# Mutating a minibinder against a bacterial MoaD/ThiS family protein

The target is a bacterial MoaD/ThiS family protein.

Target sequence: MMARVEVQLPSVFTPIVAGRLAFALEAESLRAAWQALRRERPEVGLHLFDENGELRRHVLCFHNDRNSRWLQGGDAPLRDGDTLLFMQAVSGG

Starting binder: SVEEVRRRVERFVERQARKLKGKKRELVAELASRFLRKVDRYGIDDLDLAQLIIDIIDNAASSSDVDYGLRSGLEVLDKLVAAYLRRIAAQ

Predicted complex (target, then binder):
């Protein structure tokens, strides 16, 4: 079933999203949310996901208080009110 | 237990101290200290949360911009501990 979750982006995205670092997204699973993010916000998705739709190596996604990388099978159902918090290490030199 | 959480974080810091130098080493110590103060204040005994925080610190330390890494790490650490505490309080 579709859930309404809040996506929270790291502050490095401030210029890309004009300061809107948090927004709602509807999806039924963690991976469906990633795909929806890629479709609906490609300017964000390009930085978070590789060409296969997997998290880039320097990116973390926390589903509530769980690291998405801990999931066996790589997916999880979502519930209304869940958060997806992204963290991104930066390369600069 | 709280002791197990503390030990898990302290072992991580010791491993990082052997690999990192300068400001990155300080970043790891500062983030770990902040979490350990919360562990003591709230009696945090959850090893999954400890591992989550270790993942955050490791990611923050990998940033080439150490000041950004520290700010990002502090923000995410605080948010995830708060989320954990809300979940525990609701149970």
């Amino acid at each position: 079933m579709m859930a309404r979750v809040e996506v929270q982006l790291p502050s490095v995205f401030t210029p890309i999203v004009a300061g809107r670092l948090a927004f709602a997204l509807e999806a039924e699973s963690l991976r469906a949310a990633w795909q929806a993010l890629r479709r609906e916000r490609p300017e964000v998705g390009l930085h978070l996901f590789d060409e296969n739709g997997e998290l880039r190596r320097h990116v973390l996604c926390f589903h509530n208080d769980r690291n998405s990388r801990w999931l066996q099978g790589g997916d999880a159902p979502l519930r209304d009110g869940d958060t997806l918090l992204f963290m991104q290490a930066v390369s600069g030199g | 237990s709280v002791e197990e959480v503390r030990r898990r974080v302290e072992r991580f810091v010791e491993r990082q101290a052997r690999k990192l130098k300068g400001k990155k080493r300080e970043l790891v110590a500062e983030l770990a200290s902040r979490f350990l103060r919360k562990v003591d204040r709230y009696g945090i005994d959850d090893l999954d949360l400890a591992q989550l925080i270790i993942d955050i610190i490791d990611n923050a330390a990998s940033s080439s911009d150490v000041d950004y890494g520290l700010r990002s790490g502090l923000e995410v650490l605080d948010k995830l501990v708060a989320a954990y505490l809300r979940r525990i309080a609701a149970q």

All structures and effects on binding here are computed, reflecting how a structure prediction model judges the interface rather than any measurement.

## Helix 3 and its neighbors

What happens when the starting binder, our first template, receives Asn59→Thr/Ser62→His/Arg87→Met?

Prediction: The candidate ranks far lower, with no reliable docked structure. In the template, Asn59 hydrogen-bonds to the backbone of target His58 and Ala89, Ser62 only grazes the target, and Arg87 forms a salt bridge with target Asp65. Methionine cannot keep that bridge, but the three effects cannot be separated.

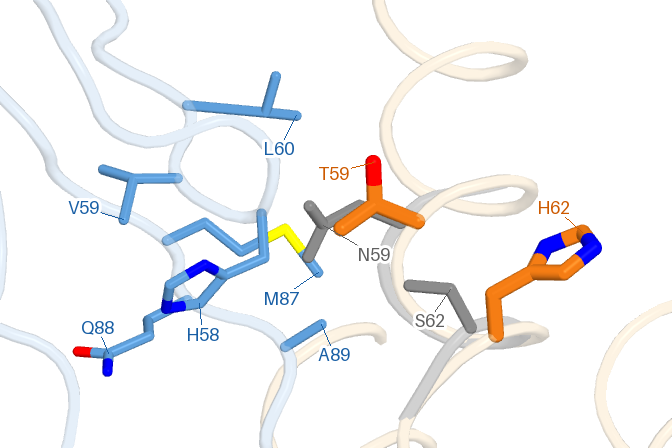
Asn59→Thr/Ser62→His overlaid on the template's pose near target His58 and Ala89, with old side chains gray, new ones orange and target residues blue. Throughout, dashed lines are the polar contacts of just the one model drawn; some don't hold up in repeat predictions, and the text doesn't count them.

How does Asn59→Leu fare alone?

Prediction: Predicted affinity is essentially unchanged, and the template stays. Leucine gives up the hydrogen bonds but rests against target His58, Leu60, Met87, Gln88 and Ala89. Nonpolar contact seems to compensate for the lost polar bonds.

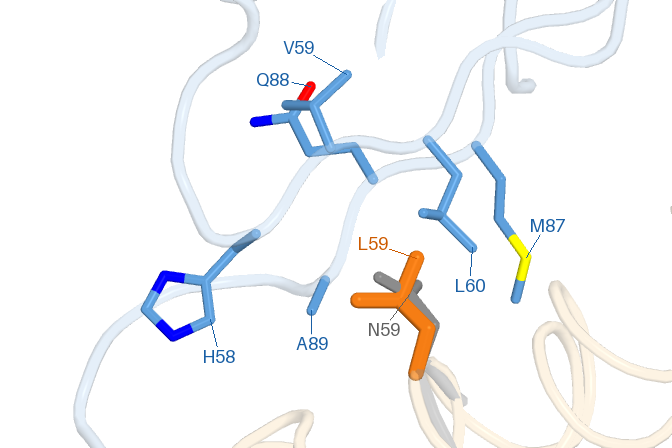
Asn59→Leu beside target His58, Leu60, Met87 and Ala89.

What does Leu52→Arg/Asp55→Thr/Tyr68→Val do?

Prediction: The modelled interaction gets much weaker, and the binder's placement becomes uncertain. Leu52 sits among target Phe62, Asp65, Arg66, Asn67 and Trp70, while Asp55 hydrogen-bonds to the last two. Tyr68, on helix 4, covers target Val12 and Val90. A positive charge near target Arg66 or a loss of these contacts could be responsible.

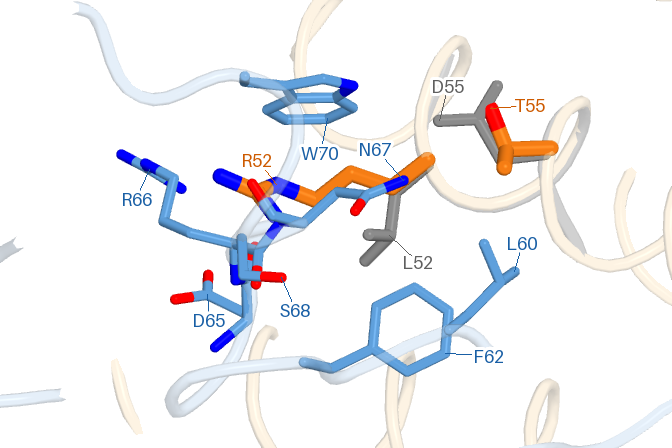
Leu52→Arg/Asp55→Thr superimposed on the template's pose by target Phe62, Arg66, Asn67 and Trp70.

## Helix 4 and the loop before it

What follows from Ser72→Gln on helix 4?

Prediction: This candidate ranks higher and becomes the template. Serine hardly reaches target Met87, whereas the longer glutamine lies against it and hydrogen-bonds to the backbone of target Gln88. Elsewhere, binder Asp48 gains a salt bridge with target Arg66, Val76 meets target Leu85, and Tyr84 meets target Asp65. Reach combined with a polar tip appears to suit this exposed strand backbone.

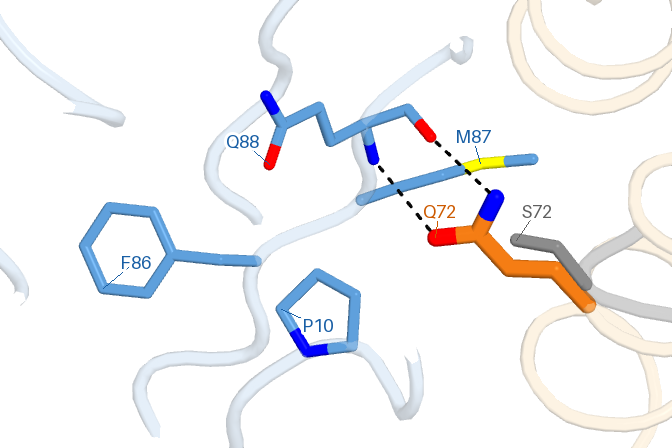
Ser72→Gln next to target Met87 and Gln88.

Where does Asn59→Glu/Val76→Asp/Tyr84→Ala lead?

Prediction: It scores far below the template and yields no dependable complex. Val76 lies on target Phe62, Leu85 and Met87, and Asn59 borders target Leu60 and Met87. Burying acids against such nonpolar groups is probably costly, though the removal of Tyr84's ring from target Asp65 may also contribute.

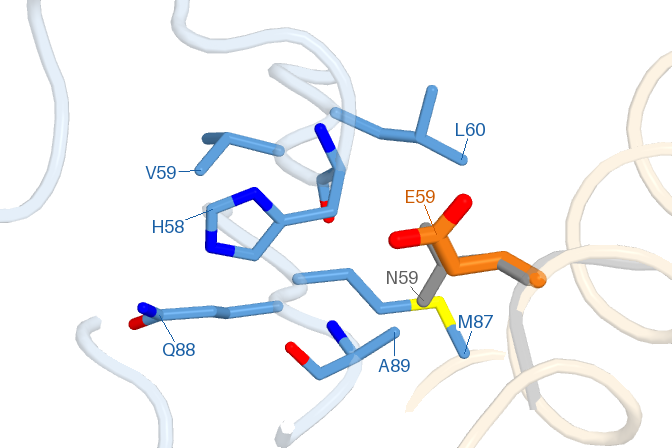
Asn59→Glu, placed on the template's pose, near target His58, Leu60 and Met87.

How does the interface respond to Ser64→Leu/Asp65→Glu/Tyr84→Lys?

Prediction: Predicted affinity decreases. In the binder's loop, Leu64 keeps the backbone pairing with target Val90 but lacks serine's additional hydrogen bonds to the backbone of target Val90 and Gly92. Binder residue 65 remains marginal. Lys84 makes no lasting contact, and binder Lys79 loses a hydrogen bond to target Gln8. Any of these losses may matter.

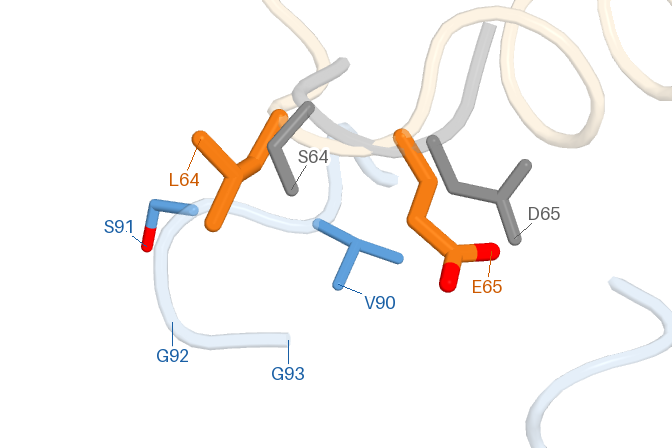
Ser64→Leu/Asp65→Glu alongside target Val90, Ser91 and Gly92.

## The surface around target Phe62, Met87 and Val12

What is the effect of Leu49→Phe on helix 3?

Prediction: The mutation is computed to be unfavorable. Leu49 has no persistent target contact, and phenylalanine reaches target Asp65. However, binder Asp48 loses its salt bridge, Asp55 its hydrogen bond to target Trp70, and Val76 its contact with target Phe62. The ring may nudge the helices out of position.

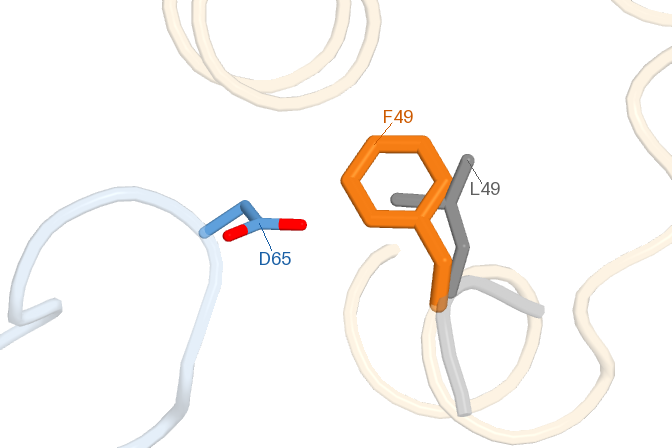
Leu49→Phe with target Asp65.

What comes of Ile56→Ala?

Prediction: The candidate ranks far lower, and no convincing binding mode emerges. Ile56 presses on target Phe62 and Met87. With its neighbors unchanged, trimming it to a methyl group plausibly leaves this hydrophobic patch poorly filled.

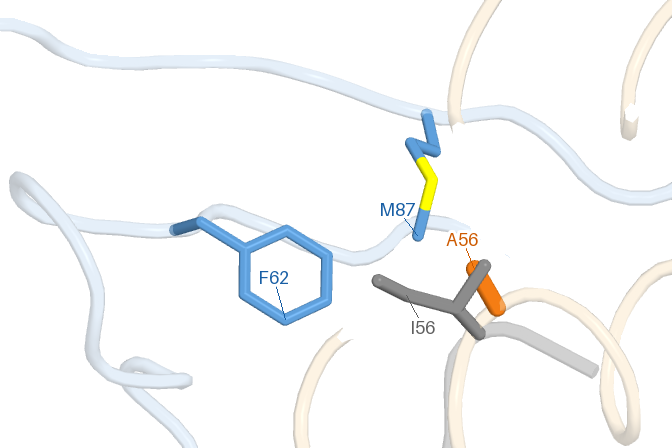
Ile56→Ala facing target Phe62 and Met87.

And Val76→Ala/Leu80→Pro/Ala83→Val?

Prediction: Predicted affinity decreases sharply, leaving the docking unresolved. Val76 and Leu80 both cover target Phe62 and Leu85, while Ala83 only brushes target Asn64 and Asp65. Alanine offers less surface and proline tends to disrupt helices, so either could undermine helix 4's contribution.

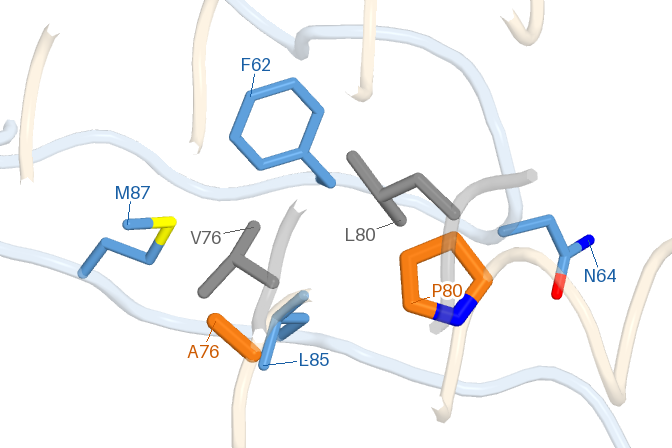
Val76→Ala/Leu80→Pro near target Phe62, Leu85 and Met87.

How does Tyr68→Asn compare with the template?

Prediction: It scores far below, without a trustworthy pose. Tyr68 spans target Val12 and Val90 and hydrogen-bonds to the backbone of that Val12. Asparagine can form hydrogen bonds too, but probably lacks the reach and broad nonpolar face needed here.

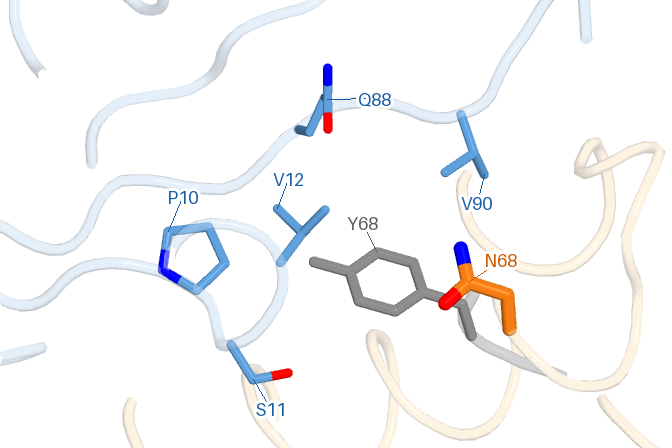
Tyr68→Asn beside target Val12 and Val90.

What does Ile56→Tyr bring?

Prediction: The modelled interaction gets much weaker, and the binder finds no settled position. Tyrosine is bulkier than isoleucine and carries a hydroxyl, which may not fit against target Phe62 and Met87. Since alanine also scores poorly in this template, the site seems sensitive to size in both directions.

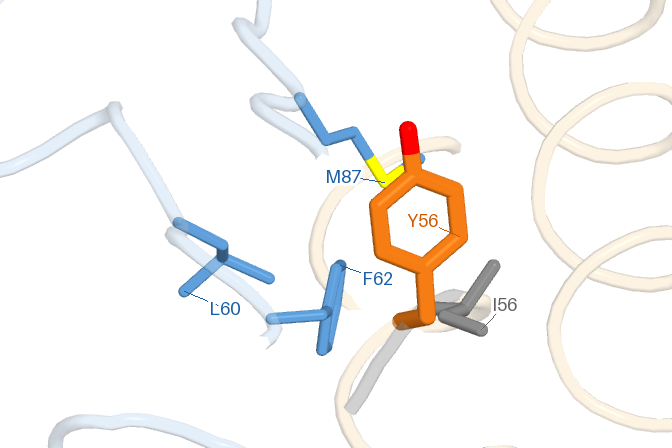
Ile56→Tyr overlaid on the template's pose against target Leu60, Phe62 and Met87.

What happens with Gln72→Leu?

Prediction: This is computed to be highly unfavorable, with the complex left uncertain. Leucine could in principle touch target Met87, but cannot replace glutamine's hydrogen bond to the backbone of target Gln88. Together with the serine comparison, this suggests that both length and polarity matter.

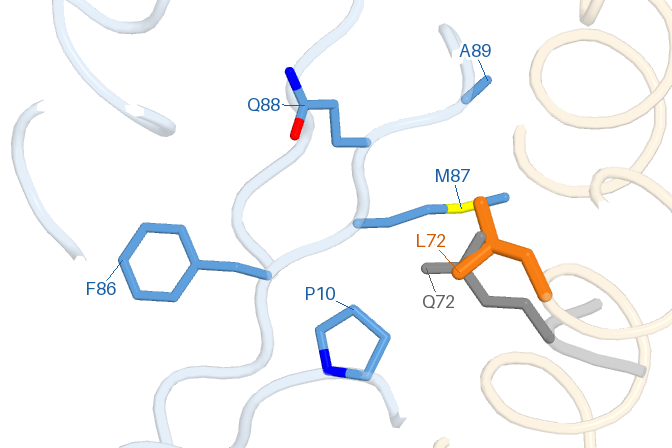
Gln72→Leu by target Met87 and Gln88.

## The loops around target Asp65 and Val90, and the strands between

How does Arg87→His play out?

Prediction: The candidate ranks far lower and docks differently. Arg87's salt bridge to target Asp65 disappears, and histidine lies against target Trp70 instead. Shorter and mostly uncharged, histidine probably cannot hold this end of helix 4 in place.

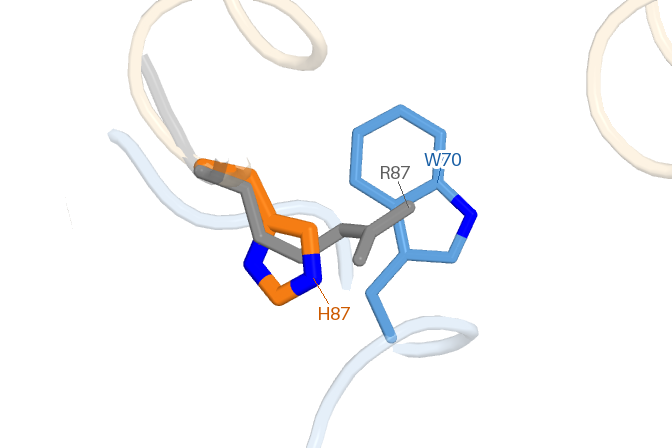
Arg87→His near target Trp70, with the old binder laid onto the new pose.

What results from Ser64→Met/Val76→Met/Leu80→Val?

Prediction: Predicted affinity decreases greatly. Like leucine earlier, Met64 retains the backbone pairing with target Val90 but not serine's other hydrogen bonds. Met76 touches the same residues as valine, while Val80 no longer reaches target Leu85. Binder Ala83 gains contact with target Asn64, but Gln72 loses its hydrogen bond. No single mutation can be blamed.

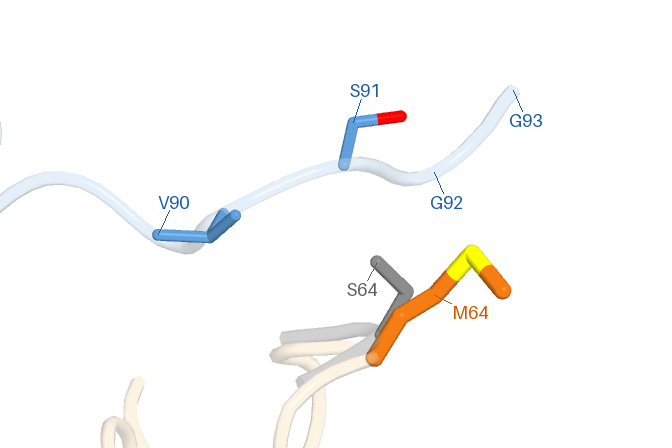
Ser64→Met along target Val90, Ser91 and Gly92.

What about Leu52→Ser/Ile56→Ala/Asn59→Leu?

Prediction: The modelled interaction gets stronger, and all three mutations enter the template. Ser52 still touches target Phe62 and Trp70 and adds hydrogen bonds to the backbone of target Asp65 and Asn67. Ala56 keeps contact with target Phe62 and Met87, and Leu59 spreads over target Leu60, Met87 and their neighbors. Binder Lys79 trades its hydrogen bond to target Gln8 for simple contact.

Alone, Ile56→Ala is strongly unfavorable in the model, and Asn59→Leu is neutral in the starting binder, so context evidently matters. Perhaps smaller residues at 52 and 56 let helix 3 settle closer while Leu59 supplies nonpolar surface. The gain belongs to the combination.

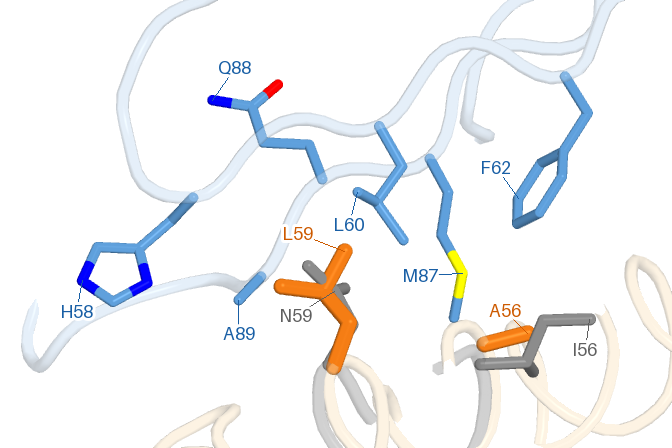
Asn59→Leu/Ile56→Ala against target Leu60, Phe62 and Met87.

How does this template take Ser52→Glu/Val76→Phe/Arg87→Asp?

Prediction: The candidate scores far below it, with no credible bound arrangement. Glutamate removes Ser52's hydroxyl and brings a negative charge near target Asp65, and Asp87 would face that same acid instead of bridging to it. Phenylalanine may also crowd Val76's hydrophobic site.

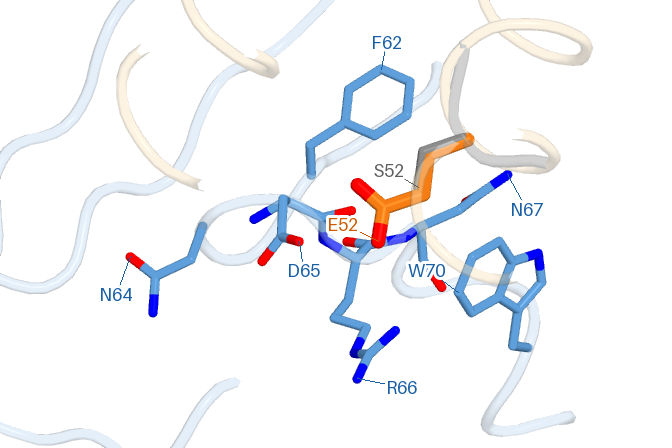
Ser52→Glu superimposed on the template's pose near target Asp65, Arg66 and Asn67.

## The interface rim

What does Arg71→Ala change?

Prediction: It ranks about level with the template, which is kept. Neither side chain at this helix 4 position touches the target consistently, which probably explains the indifference.

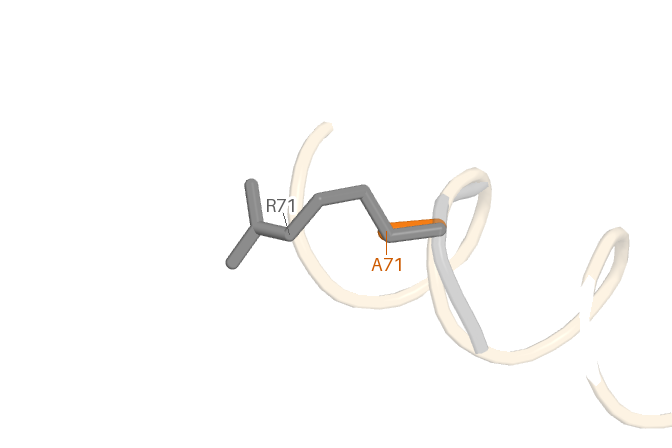
Arg71→Ala, with no target residue close enough to draw.

Where does Asp48→Glu leave the design?

Prediction: Predicted affinity holds about steady, and the mutation is not carried forward. Either acid forms a salt bridge with target Arg66. Small contacts shift: binder residues 48 and 52 lose touch with target Trp70 while Asp55 settles against it, and Ala56 and Lys79 each give up some packing. Charge seems to matter more than length here.

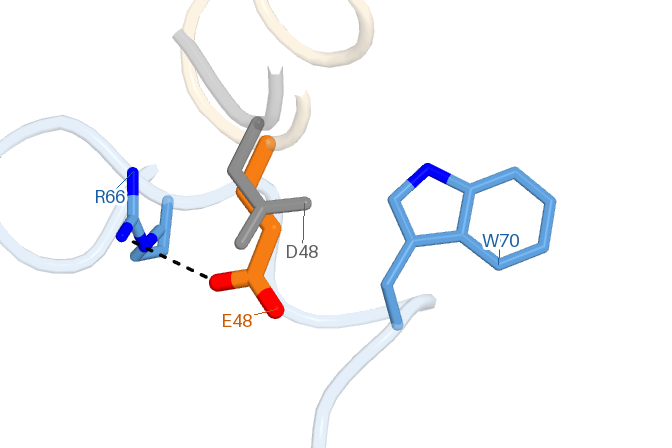
Asp48→Glu beside target Arg66 and Trp70.

## The whole interface

The best design carries Leu52→Ser/Ile56→Ala/Asn59→Leu/Ser72→Gln. It ranks far higher than the starting binder, and its interface is modelled with confidence.

Final binder: SVEEVRRRVERFVERQARKLKGKKRELVAELASRFLRKVDRYGIDDLDLAQSIIDAIDLAASSSDVDYGLRQGLEVLDKLVAAYLRRIAAQ

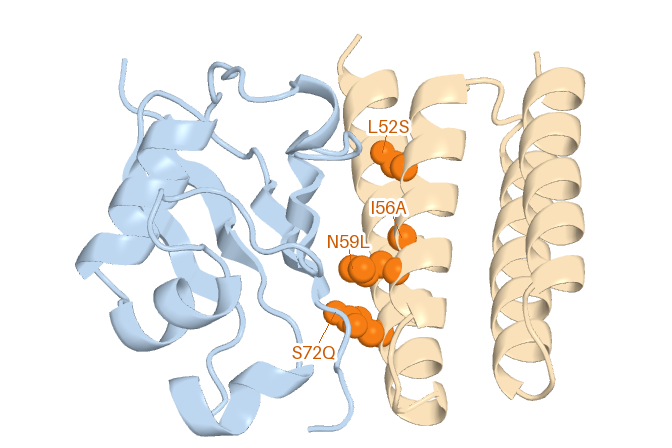
The final complex, with the target pale blue, the binder pale orange and side chains that differ from the start as orange spheres.

The predictions favor well-fitted nonpolar cover for target Leu60, Phe62, Leu85 and Met87, supplied by binder Ala56, Leu59, Val76 and Leu80. Alanine at 56 is favored only in company with Ser52 and Leu59, the serine bonding to the target's backbone at Asp65 and Asn67.

Around this core, they favor a long polar Gln72 reaching the backbone of target Gln88, an aromatic Tyr68 over target Val12 and Val90, and a positive Arg87 opposite target Asp65. The best design also keeps Ser64 bonded to the target's tail, Asp55 bonded to target Asn67 and Trp70, and an acid at 48 facing target Arg66, although their individual importance is not isolated.

The predictions argue against bulky rings at binder positions 49 and 56, asparagine at 68, leucine at 72 and histidine at 87. Less certainly, since these changes come only in groups, they also discourage charges on the hydrophobic patch, acids facing target Asp65, large nonpolar residues at binder position 64 and proline within helix 4.